# An antibody Fv against the toxin MazF

The target is the toxin MazF from Yersiniaceae: MIEYVPDAGDVVWLRTANGHQVVLVISAQAYNRRVGRMLCCPVTVDLKGYPFEVPLGGDPASAALADQLTSLDWRPRDAQLRGRAEPPALNAVRKLAHVLIG

The starting Fv, numbered sequentially along each chain, is: VH: EVQLVESGGGLVQPGGSLRLSCAASGFSIRDRYVHWVRQAPGKGLEWVGAIFPYRGVKNYADSVKGRFTISADTSKNTAYLQMNSLRAEDTAVYYCARALLSFIYPILDYWGQGTLVTVSS VL: DIQMTQSPSSLSASVGDRVTITCRASQVPSRFIAWYQQKPGKAPKLLIYAASNLESGVPSRFSGSGSGTDFTLTISSLQPEDFATYYCQQDLLIPLTFGQGTKVEIK

Predicted starting complex, target first:
């Protein structure tokens, strides 16, 4: 049985101290496997029309928060695959992140 | 129209093997969890396992780990449940179900009609 | 694992009655609760997801509520087609788990 390793485009559930968090994985699987961390953006259904909300679709409708890029340890958080973002949505998140980082 | 059709059920002796199929239409199984849920005669629902085909992610209930294997062939849009070392308590109607595309709330929105597996000695 | 304890196991009711079915989770499921209806010989049908959201095409007489570990399915005015078995399910953690079911029978 091979261990689940998050890959770019995966939408992943993570255990937290007070419940859970859902994130869109941005960094490549090879990095995530080797380092045990991943770059990711939060996913929310609390949509406010914020410019950095990138629609992912789904029911209820969800979005990734492209400006809230972070690095997380995914193994101790019991990462579980929930789904995958469509390529245009992942690309939009990457583009917005690039704009912010320069 | 979304549809799931199970097949391959039948009568089998304890210790035997059986392979179930779940043929999907109206959507691609590639980027969706497909779940197996069973129901023993007169009893409640029991989750058996699931697969996310594109990523090859599989999960199993403890009661079937090591005996059952879930697989998928995306070119045929079909998921499979290989059942080995069958026991009397595996007797049930086996359903396959699709997970709704909901990144927050994974739910089973479409179910097949079920296929009966009877394990008797 | 999260265990789901459903009550009652069965109930008898008349058309027009208000019916309440409860489900208790062994751990807080963070509102990852679904409710299903199953008629004899048929597959389960999704009624409620995320504790309180009505699935498309489900009559408005069905509602879900609850928080913490305690969740409720309510049928405000029972109809003849509502005589069935109802299951709650948590979908926060693998393995997914169901309550043992509540059979709603005609009085």
């Amino acid at each position: 049985m091979i261990e689940y390793v998050p890959d770019a485009g995966d939408v992943v559930w993570l255990r937290t101290a007070n419940g859970h968090q859902v994130v869109l994985v941005i960094s490549a699987q090879a990095y995530n496997r080797r380092v045990g961390r991943m770059l990711c953006c939060p996913v929310t259904v609390d949509l406010k029309g914020y410019p950095f909300e990138v629609p992912l679709g789904g029911d209820p409708a969800s979005a990734a928060l492209a400006d809230q890029l972070t690095s997380l340890d995914w193994r101790p958080r019991d990462a579980q695959l929930r789904g995958r973002a469509e390529p245009p949505a992942l690309n939009a998140v990457r583009k917005l992140a690039h704009v912010l980082i320069g | 129209e979304v549809q799931l059709v199970e097949s391959g059920g039948g009568l089998v002796q304890p210790g035997g093997s059986l392979r179930l199929s779940c043929a999907a239409s109206g959507f691609s199984i590639r980027d969706r969890y497909v779940h197996w849920v069973r129901q023993a005669p007169g009893k409640g629902l029991e989750w058996v396992g699931a697969i996310f085909p594109y990523r090859g992610v599989k999960n199993y209930a403890d009661s079937v780990k090591g005996r059952f294997t879930i697989s998928a062939d995306t070119s045929k849009n079909t998921a499979y449940l290989q059942m080995n070392s069958l026991r009397a308590e595996d007797t049930a109607v086996y359903y396959c179900a699709r997970a709704l595309l909901s990144f927050i709330y994974p739910i089973l929105d479409y179910w097949g009609q079920g296929t009966l597996v009877t394990v008797s000695s | 694992d999260i265990q789901m304890t459903q009550s009652p196991s069965s109930l008898s009711a008349s058309v027009g009655d208000r019916v309440t079915i409860t489900c208790r989770a062994s751990q807080v499921p963070s509102r990852f609760i679904a409710w299903y209806q199953q008629k004899p010989g048929k597959a389960p049908k999704l009624l409620i997801y995320a504790a309180s959201n009505l699935e498309s095409g489900v009559p408005s007489r069905f509602s879900g509520s609850g928080s913490g570990t305690d969740f409720t399915l309510t049928i405000s005015s029972l109809q003849p087609e509502d005589f069935a078995t109802y299951y709650c399910q948590q979908d926060l953690l693998i393995p997914l788990t169901f309550g043992q079911g509540t059979k709603v029978e005609i009085k």

Every structure here, and every gain, loss or tie, is a computational estimate rather than a measurement.

## The heavy chain at the target's Leu81

We begin with heavy-chain Tyr33Pro, in CDR-H1, which ranks far worse than the starting design. The tyrosine lies against the target's Leu81 and Arg82 and hydrogen-bonds to the Leu81 backbone. With proline, no reliable pose emerges. Proline cannot make that side-chain bond and may also distort the loop.

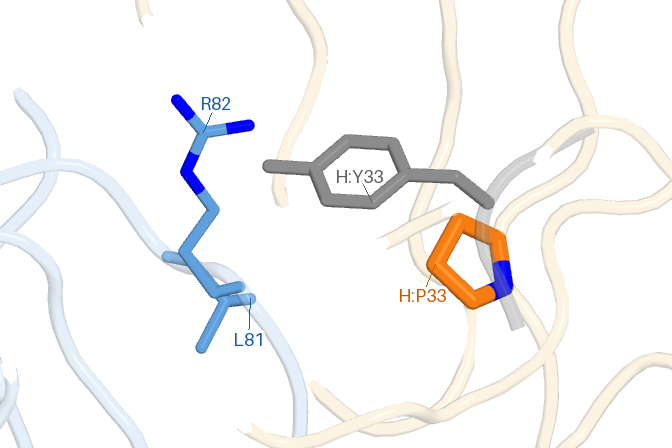
Heavy-chain Tyr33Pro, with the old side chain in gray, the new one in orange and the target's Leu81 and Arg82 in blue. These views use one predicted model apiece and draw its polar contacts as dashes; the text goes by what most predictions agree on, which may be fewer bonds.

The next step combines heavy-chain Tyr33Val, Phe52Leu and Phe103Gln, and it too ranks far worse. Phe52, in CDR-H2, covers the target's Leu81, Gly83 and Arg84, while Phe103, in CDR-H3, meets Val11, Leu56, Gly83 and Arg84. The new pose is uncertain, but losing these rings together plausibly removes too much close-fitting surface. The starting design remains the incumbent, our best so far.

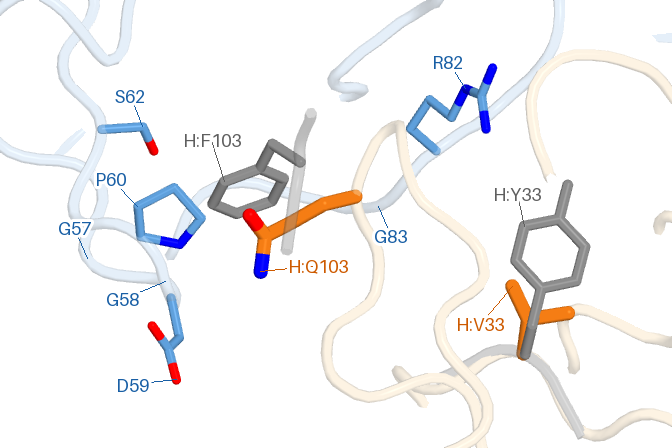
Heavy-chain Phe103Gln and Tyr33Val, laid onto the earlier pose, with the target's Gly57 to Pro60, Arg82 and Gly83.

## CDR-H3 and CDR-L3

Now take heavy-chain Phe103Tyr and Pro106Leu with light-chain Ile94Phe. This design ranks far better and becomes the incumbent. Tyr103 still fits against the target's Val11, Leu56 and Gly83, and adds hydrogen bonds to the backbone of Leu56 and Arg84. Leu106 rests on the target's Arg82 as proline did, and Phe94, like isoleucine, only grazes Gln80. Heavy-chain Ile104 also gains a backbone hydrogen bond to Arg82. The new hydroxyl is a tempting explanation, but the mutations share the credit.

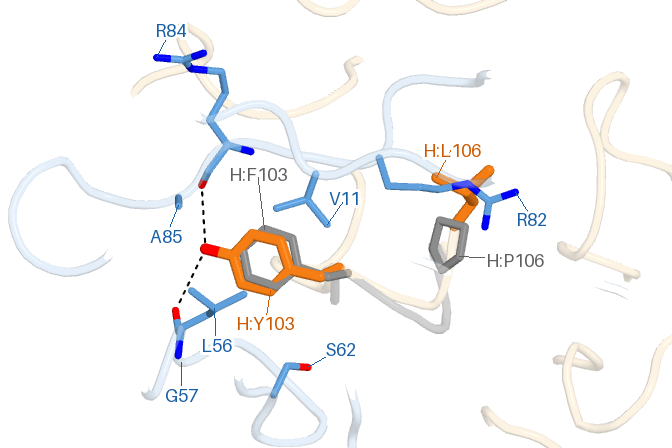
Heavy-chain Phe103Tyr and Pro106Leu among the target's Val11, Leu56, Arg82 and Arg84.

Heavy-chain Tyr103Pro and Tyr105Leu, together with light-chain Leu93Arg, rank about the same, so the incumbent stays. Pro103 keeps only the target's Leu56, Leu105 takes over the contact with Pro60, and Arg93 still touches Trp13 but nears the like-charged Arg15. Elsewhere, contacts with the target's Ser62, Arg82 and Asp59 appear while others fade. The contacts do not readily explain the tie, which warns us that Tyr103 is not indispensable.

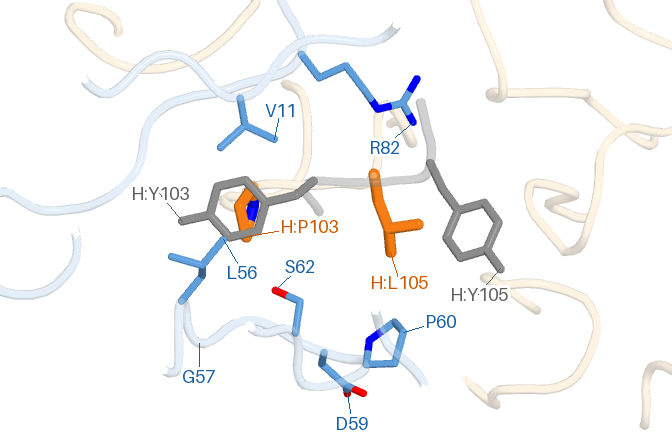
Heavy-chain Tyr103Pro and Tyr105Leu near the target's Val11, Leu56 and Pro60.

## Around the target's Asp10 and Asp59

With heavy-chain Arg55His and Leu101Val plus light-chain Asp91Phe, the design ranks far worse. Arg55, in CDR-H2, forms a salt bridge with the target's Asp10, hydrogen-bonds to the Val5 backbone, and lies along Leu81 and the like-charged Arg84. Histidine keeps Leu81 and a hydrogen bond to Asp10, but loses the rest. Val101 preserves a backbone bond to the target's Asp59, and Phe91 gains one to Arg82. Position 55 is the natural suspect, though it does not change alone.

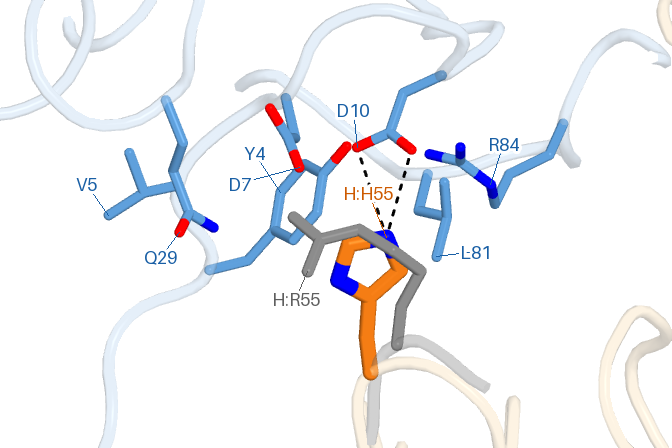
Heavy-chain Arg55His beside the target's Val5, Asp10, Leu81 and Arg84.

Heavy-chain Leu101Ile, by itself, ranks level with the incumbent and is not kept. Either residue hydrogen-bonds to the target's Asp59 backbone to backbone, so this small change of side-chain shape probably matters little.

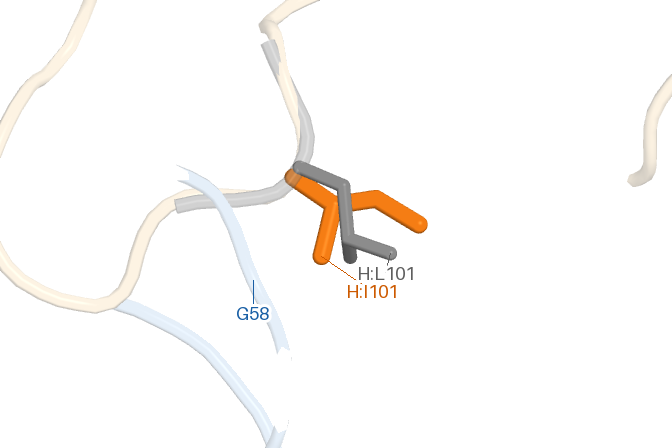
Heavy-chain Leu101Ile next to the target's Gly58.

Next comes heavy-chain Arg55Asn, also alone, and it ranks worse. Asparagine merely brushes the target's Leu81, and the Asp10 salt bridge and Val5 hydrogen bond are gone. We can infer that arginine's reach and charge are worth having, even with the target's Arg84 nearby.

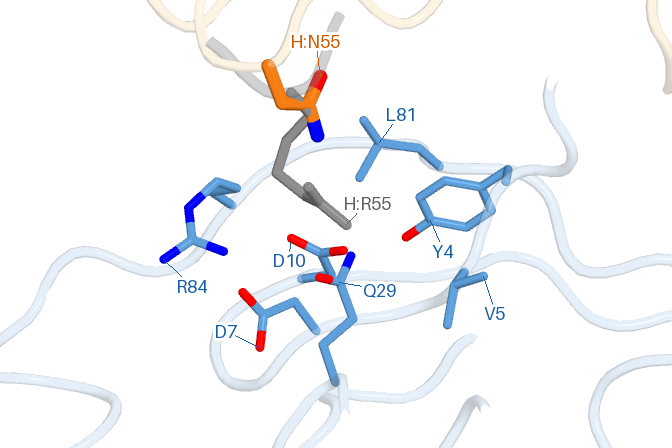
Heavy-chain Arg55Asn with the target's Val5, Asp10, Leu81 and Arg84.

## CDR-H2 and heavy-chain position 103

The combination of heavy-chain Phe52Tyr, Tyr103Phe and Leu106Phe ranks worse. Tyr52 retains the old contacts and adds a hydrogen bond to the target's Arg84 backbone. Phe103 stays against Val11 and Leu56 but gives up its hydrogen bonds, and Phe106 still sits on Arg82. Perhaps a hydroxyl serves better at 103 than at 52, or perhaps the bulkier 106 is unwelcome; this step cannot separate them.

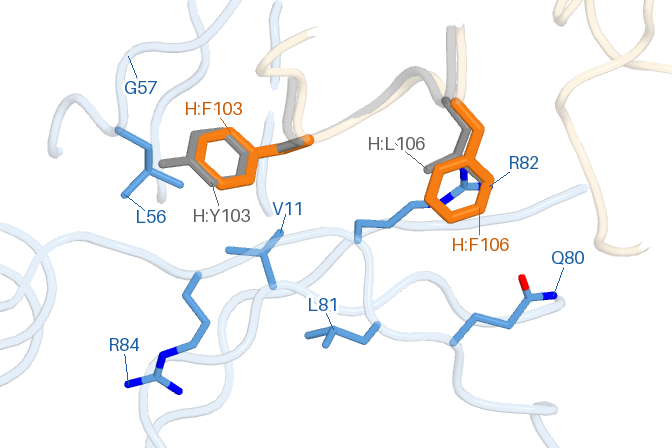
Heavy-chain Tyr103Phe and Leu106Phe with the target's Val11, Leu56, Arg82 and Arg84.

Consider heavy-chain Val57Met and Tyr103His with the light-chain framework mutation Tyr49Arg. The result ranks far worse. Met57 keeps the target's Tyr4 but loses Leu81, and His103 keeps the hydrogen bonds but loses Gly83. Arg49 turns a faint touch on the target's Asp59 into a salt bridge and a hydrogen bond. Meanwhile, heavy-chain Phe52 and Arg55 loosen against the target's Arg84, and Arg55 against Asp10. The new salt bridge apparently cannot make up for a poorer fit elsewhere.

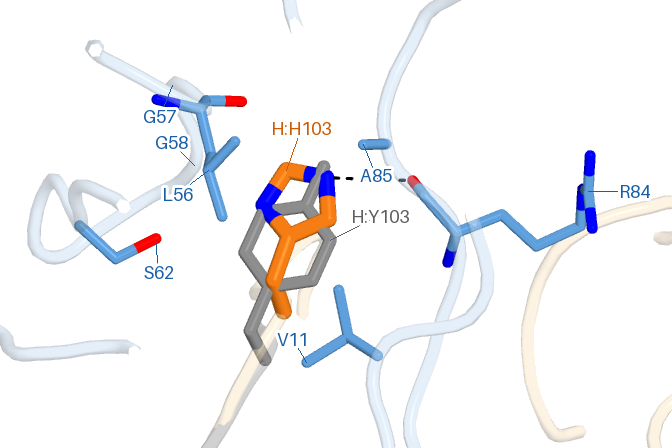
Heavy-chain Tyr103His near the target's Val11, Leu56 and Arg84.

Pairing heavy-chain Arg55Tyr with light-chain Leu92Phe gives a design that ranks worse. Tyr55 contacts the target's Tyr4 and Leu81 and hydrogen-bonds to Asp10, without the salt bridge or the Val5 bond. Phe92 adds the target's Trp13 to leucine's contact with His20. Heavy-chain Asp31 gains a salt bridge to Arg84, while heavy-chain Ser102 loses its bond to Asp59. The outcome is consistent with a preference for arginine at 55.

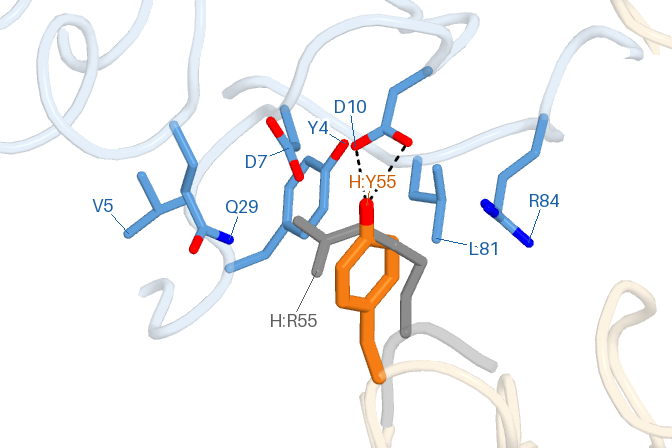
Heavy-chain Arg55Tyr facing the target's Tyr4, Val5, Asp10 and Leu81.

Heavy-chain Phe52Ile, Arg55Gly and Tyr103Phe together rank far worse, and the model settles on no dependable pose. They remove a ring, a charged side chain and a hydroxyl, all of which touch the target's Arg84 or its surroundings. The combined loss is probably too great, and the incumbent is unchanged.

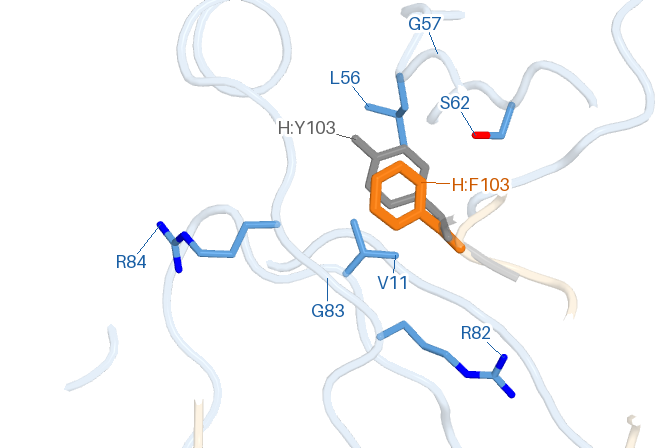
Heavy-chain Tyr103Phe with the target's Val11, Leu56, Gly83 and Arg84.

## The light chain at the target's Trp13 and His20

We turn to light-chain Leu92Asp, in CDR-L3. It ranks better and is carried forward as the incumbent. Leucine leans on the target's His20, with its backbone bonded to Arg82. Aspartate keeps that bond, hydrogen-bonds to His20, and adds a backbone bond to Trp13. Light-chain Phe94 also settles against the target's Gln80 and bonds to it through its backbone. A small polar residue seems to suit this spot, perhaps by letting the loop sit closer.

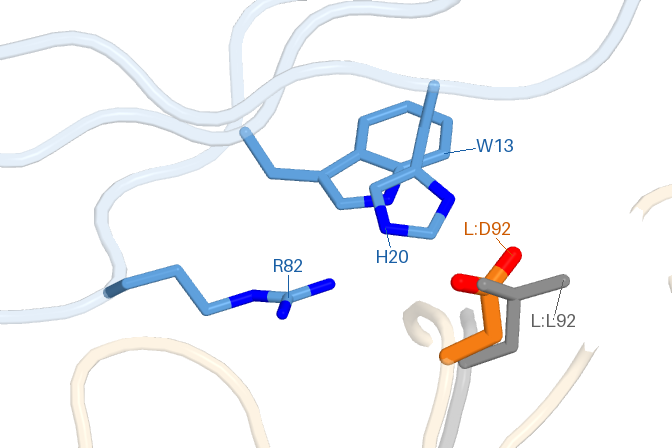
Light-chain Leu92Asp with the target's Trp13, His20 and Arg82.

## The target's Gly57 to Pro60 loop and Arg84

The following step, heavy-chain Val57Leu with Leu100Lys, ranks far worse. Leu57 keeps the target's Tyr4 and Leu81, and Lys100 adds a salt bridge to leucine's contact with Asp59. A few contacts form elsewhere, but heavy-chain Arg55 no longer fits snugly against the target's Asp10, Leu81 and Arg84. As with methionine, a larger residue at 57 may disturb that neighbor, although neither is tested alone.

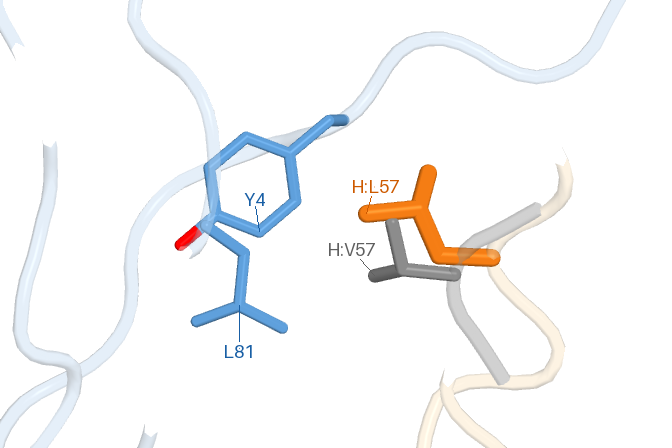
Heavy-chain Val57Leu against the target's Tyr4 and Leu81.

Then we have heavy-chain Tyr54Glu and Leu101Phe, which rank better and give us a new incumbent. Where tyrosine simply rests on the target's Arg84, glutamate forms a salt bridge. Phe101 keeps the backbone bond to Asp59 and spreads over Gly57 and Gly58, whose lack of side chains lets a ring come close. Either mutation could account for the gain, which comes despite heavy-chain Asp31 nearing the target's like-charged Glu86.

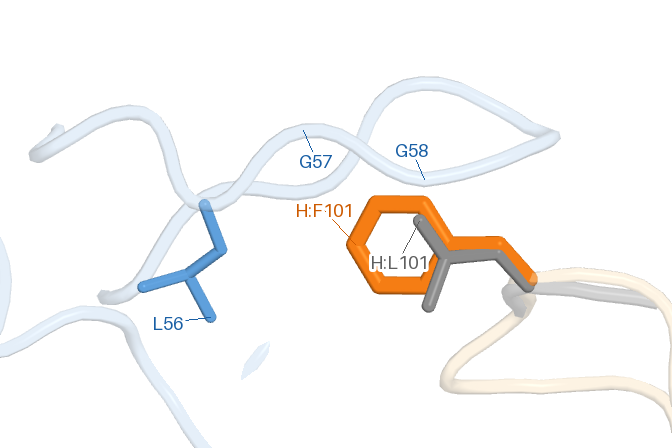
Heavy-chain Leu101Phe beside the target's Leu56, Gly57 and Gly58.

Light-chain Asn53Arg, in CDR-L2, ranks no differently and is left behind. Asparagine has no stable contact, and arginine only skims the target's Asp59 and Pro60. It is probably too peripheral for its charge to count.

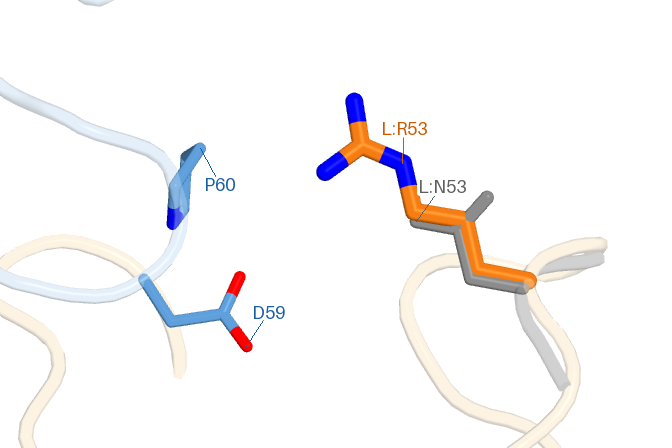
Light-chain Asn53Arg near the target's Asp59 and Pro60.

With heavy-chain Tyr103Glu, the design ranks far worse, and the incumbent holds. Glutamate still touches the target's Val11 and Leu56 and finds a hydrogen bond to Ser62, but loses Gly83, Arg84 and tyrosine's bonds to the backbone. Heavy-chain Ser102 and Ile104 also let go of the target's Asp59 and Pro60. Since proline is tolerated here in one combination, the likely problem is a charge placed against nonpolar side chains, beyond the loss of the ring.

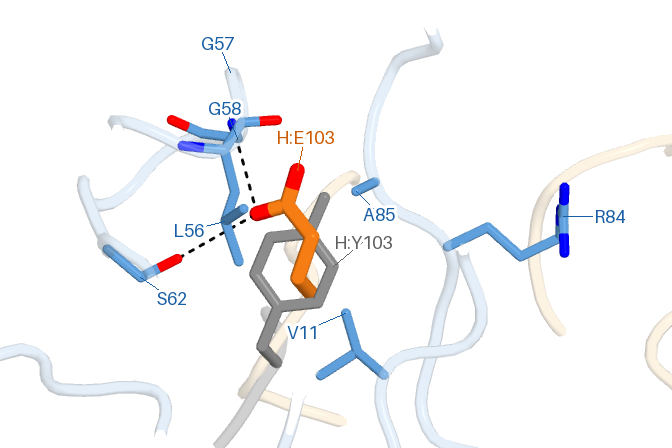
Heavy-chain Tyr103Glu among the target's Val11, Leu56, Ser62 and Arg84.

## The whole interface

The best design carries heavy-chain Tyr54Glu, Leu101Phe, Phe103Tyr and Pro106Leu, with light-chain Leu92Asp and Ile94Phe. It ranks far better than the start, and its interface is predicted with confidence.

Its sequence is: VH: EVQLVESGGGLVQPGGSLRLSCAASGFSIRDRYVHWVRQAPGKGLEWVGAIFPERGVKNYADSVKGRFTISADTSKNTAYLQMNSLRAEDTAVYYCARALFSYIYLILDYWGQGTLVTVSS VL: DIQMTQSPSSLSASVGDRVTITCRASQVPSRFIAWYQQKPGKAPKLLIYAASNLESGVPSRFSGSGSGTDFTLTISSLQPEDFATYYCQQDDLFPLTFGQGTKVEIK

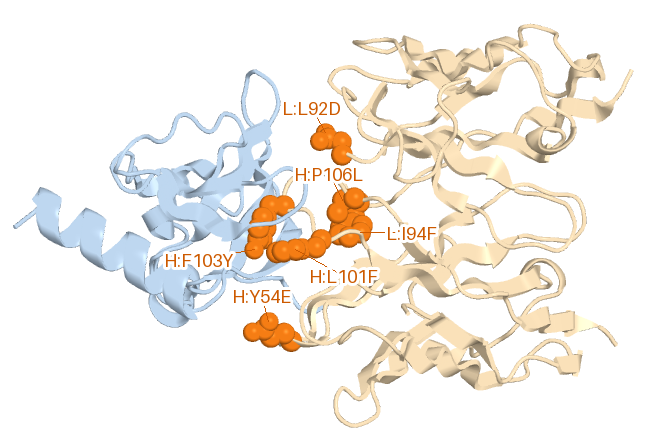
The whole final complex, with the target in pale blue, the binder in pale orange and the side chains that differ from the start as orange spheres.

So what does MazF want from a binder? The predictions favor aromatic cover over its stretch from Leu81 to Arg84, supplied by heavy-chain Tyr33, Phe52 and Tyr103, with the tyrosines also bonding to the target's backbone. They favor a long, positive side chain at heavy-chain 55, reaching the target's Asp10 and Val5, and a compact valine at 57.

An acid at heavy-chain 54, facing the target's Arg84, and a ring at 101, over its Gly57 and Gly58, are favored as a pair. Heavy-chain Leu106 and light-chain Phe94 likewise have support only in combination. Aspartate at light-chain 92 helps on its own, although the final model retains only its backbone bond to the target's Arg82.

The predictions argue against proline at heavy-chain 33, an acid at 103, replacing Arg55, or stripping several rings at once. Larger residues at heavy-chain 57 are suspect, and no design that adds a positive charge near the target's Asp59 ranks better, even when a salt bridge forms.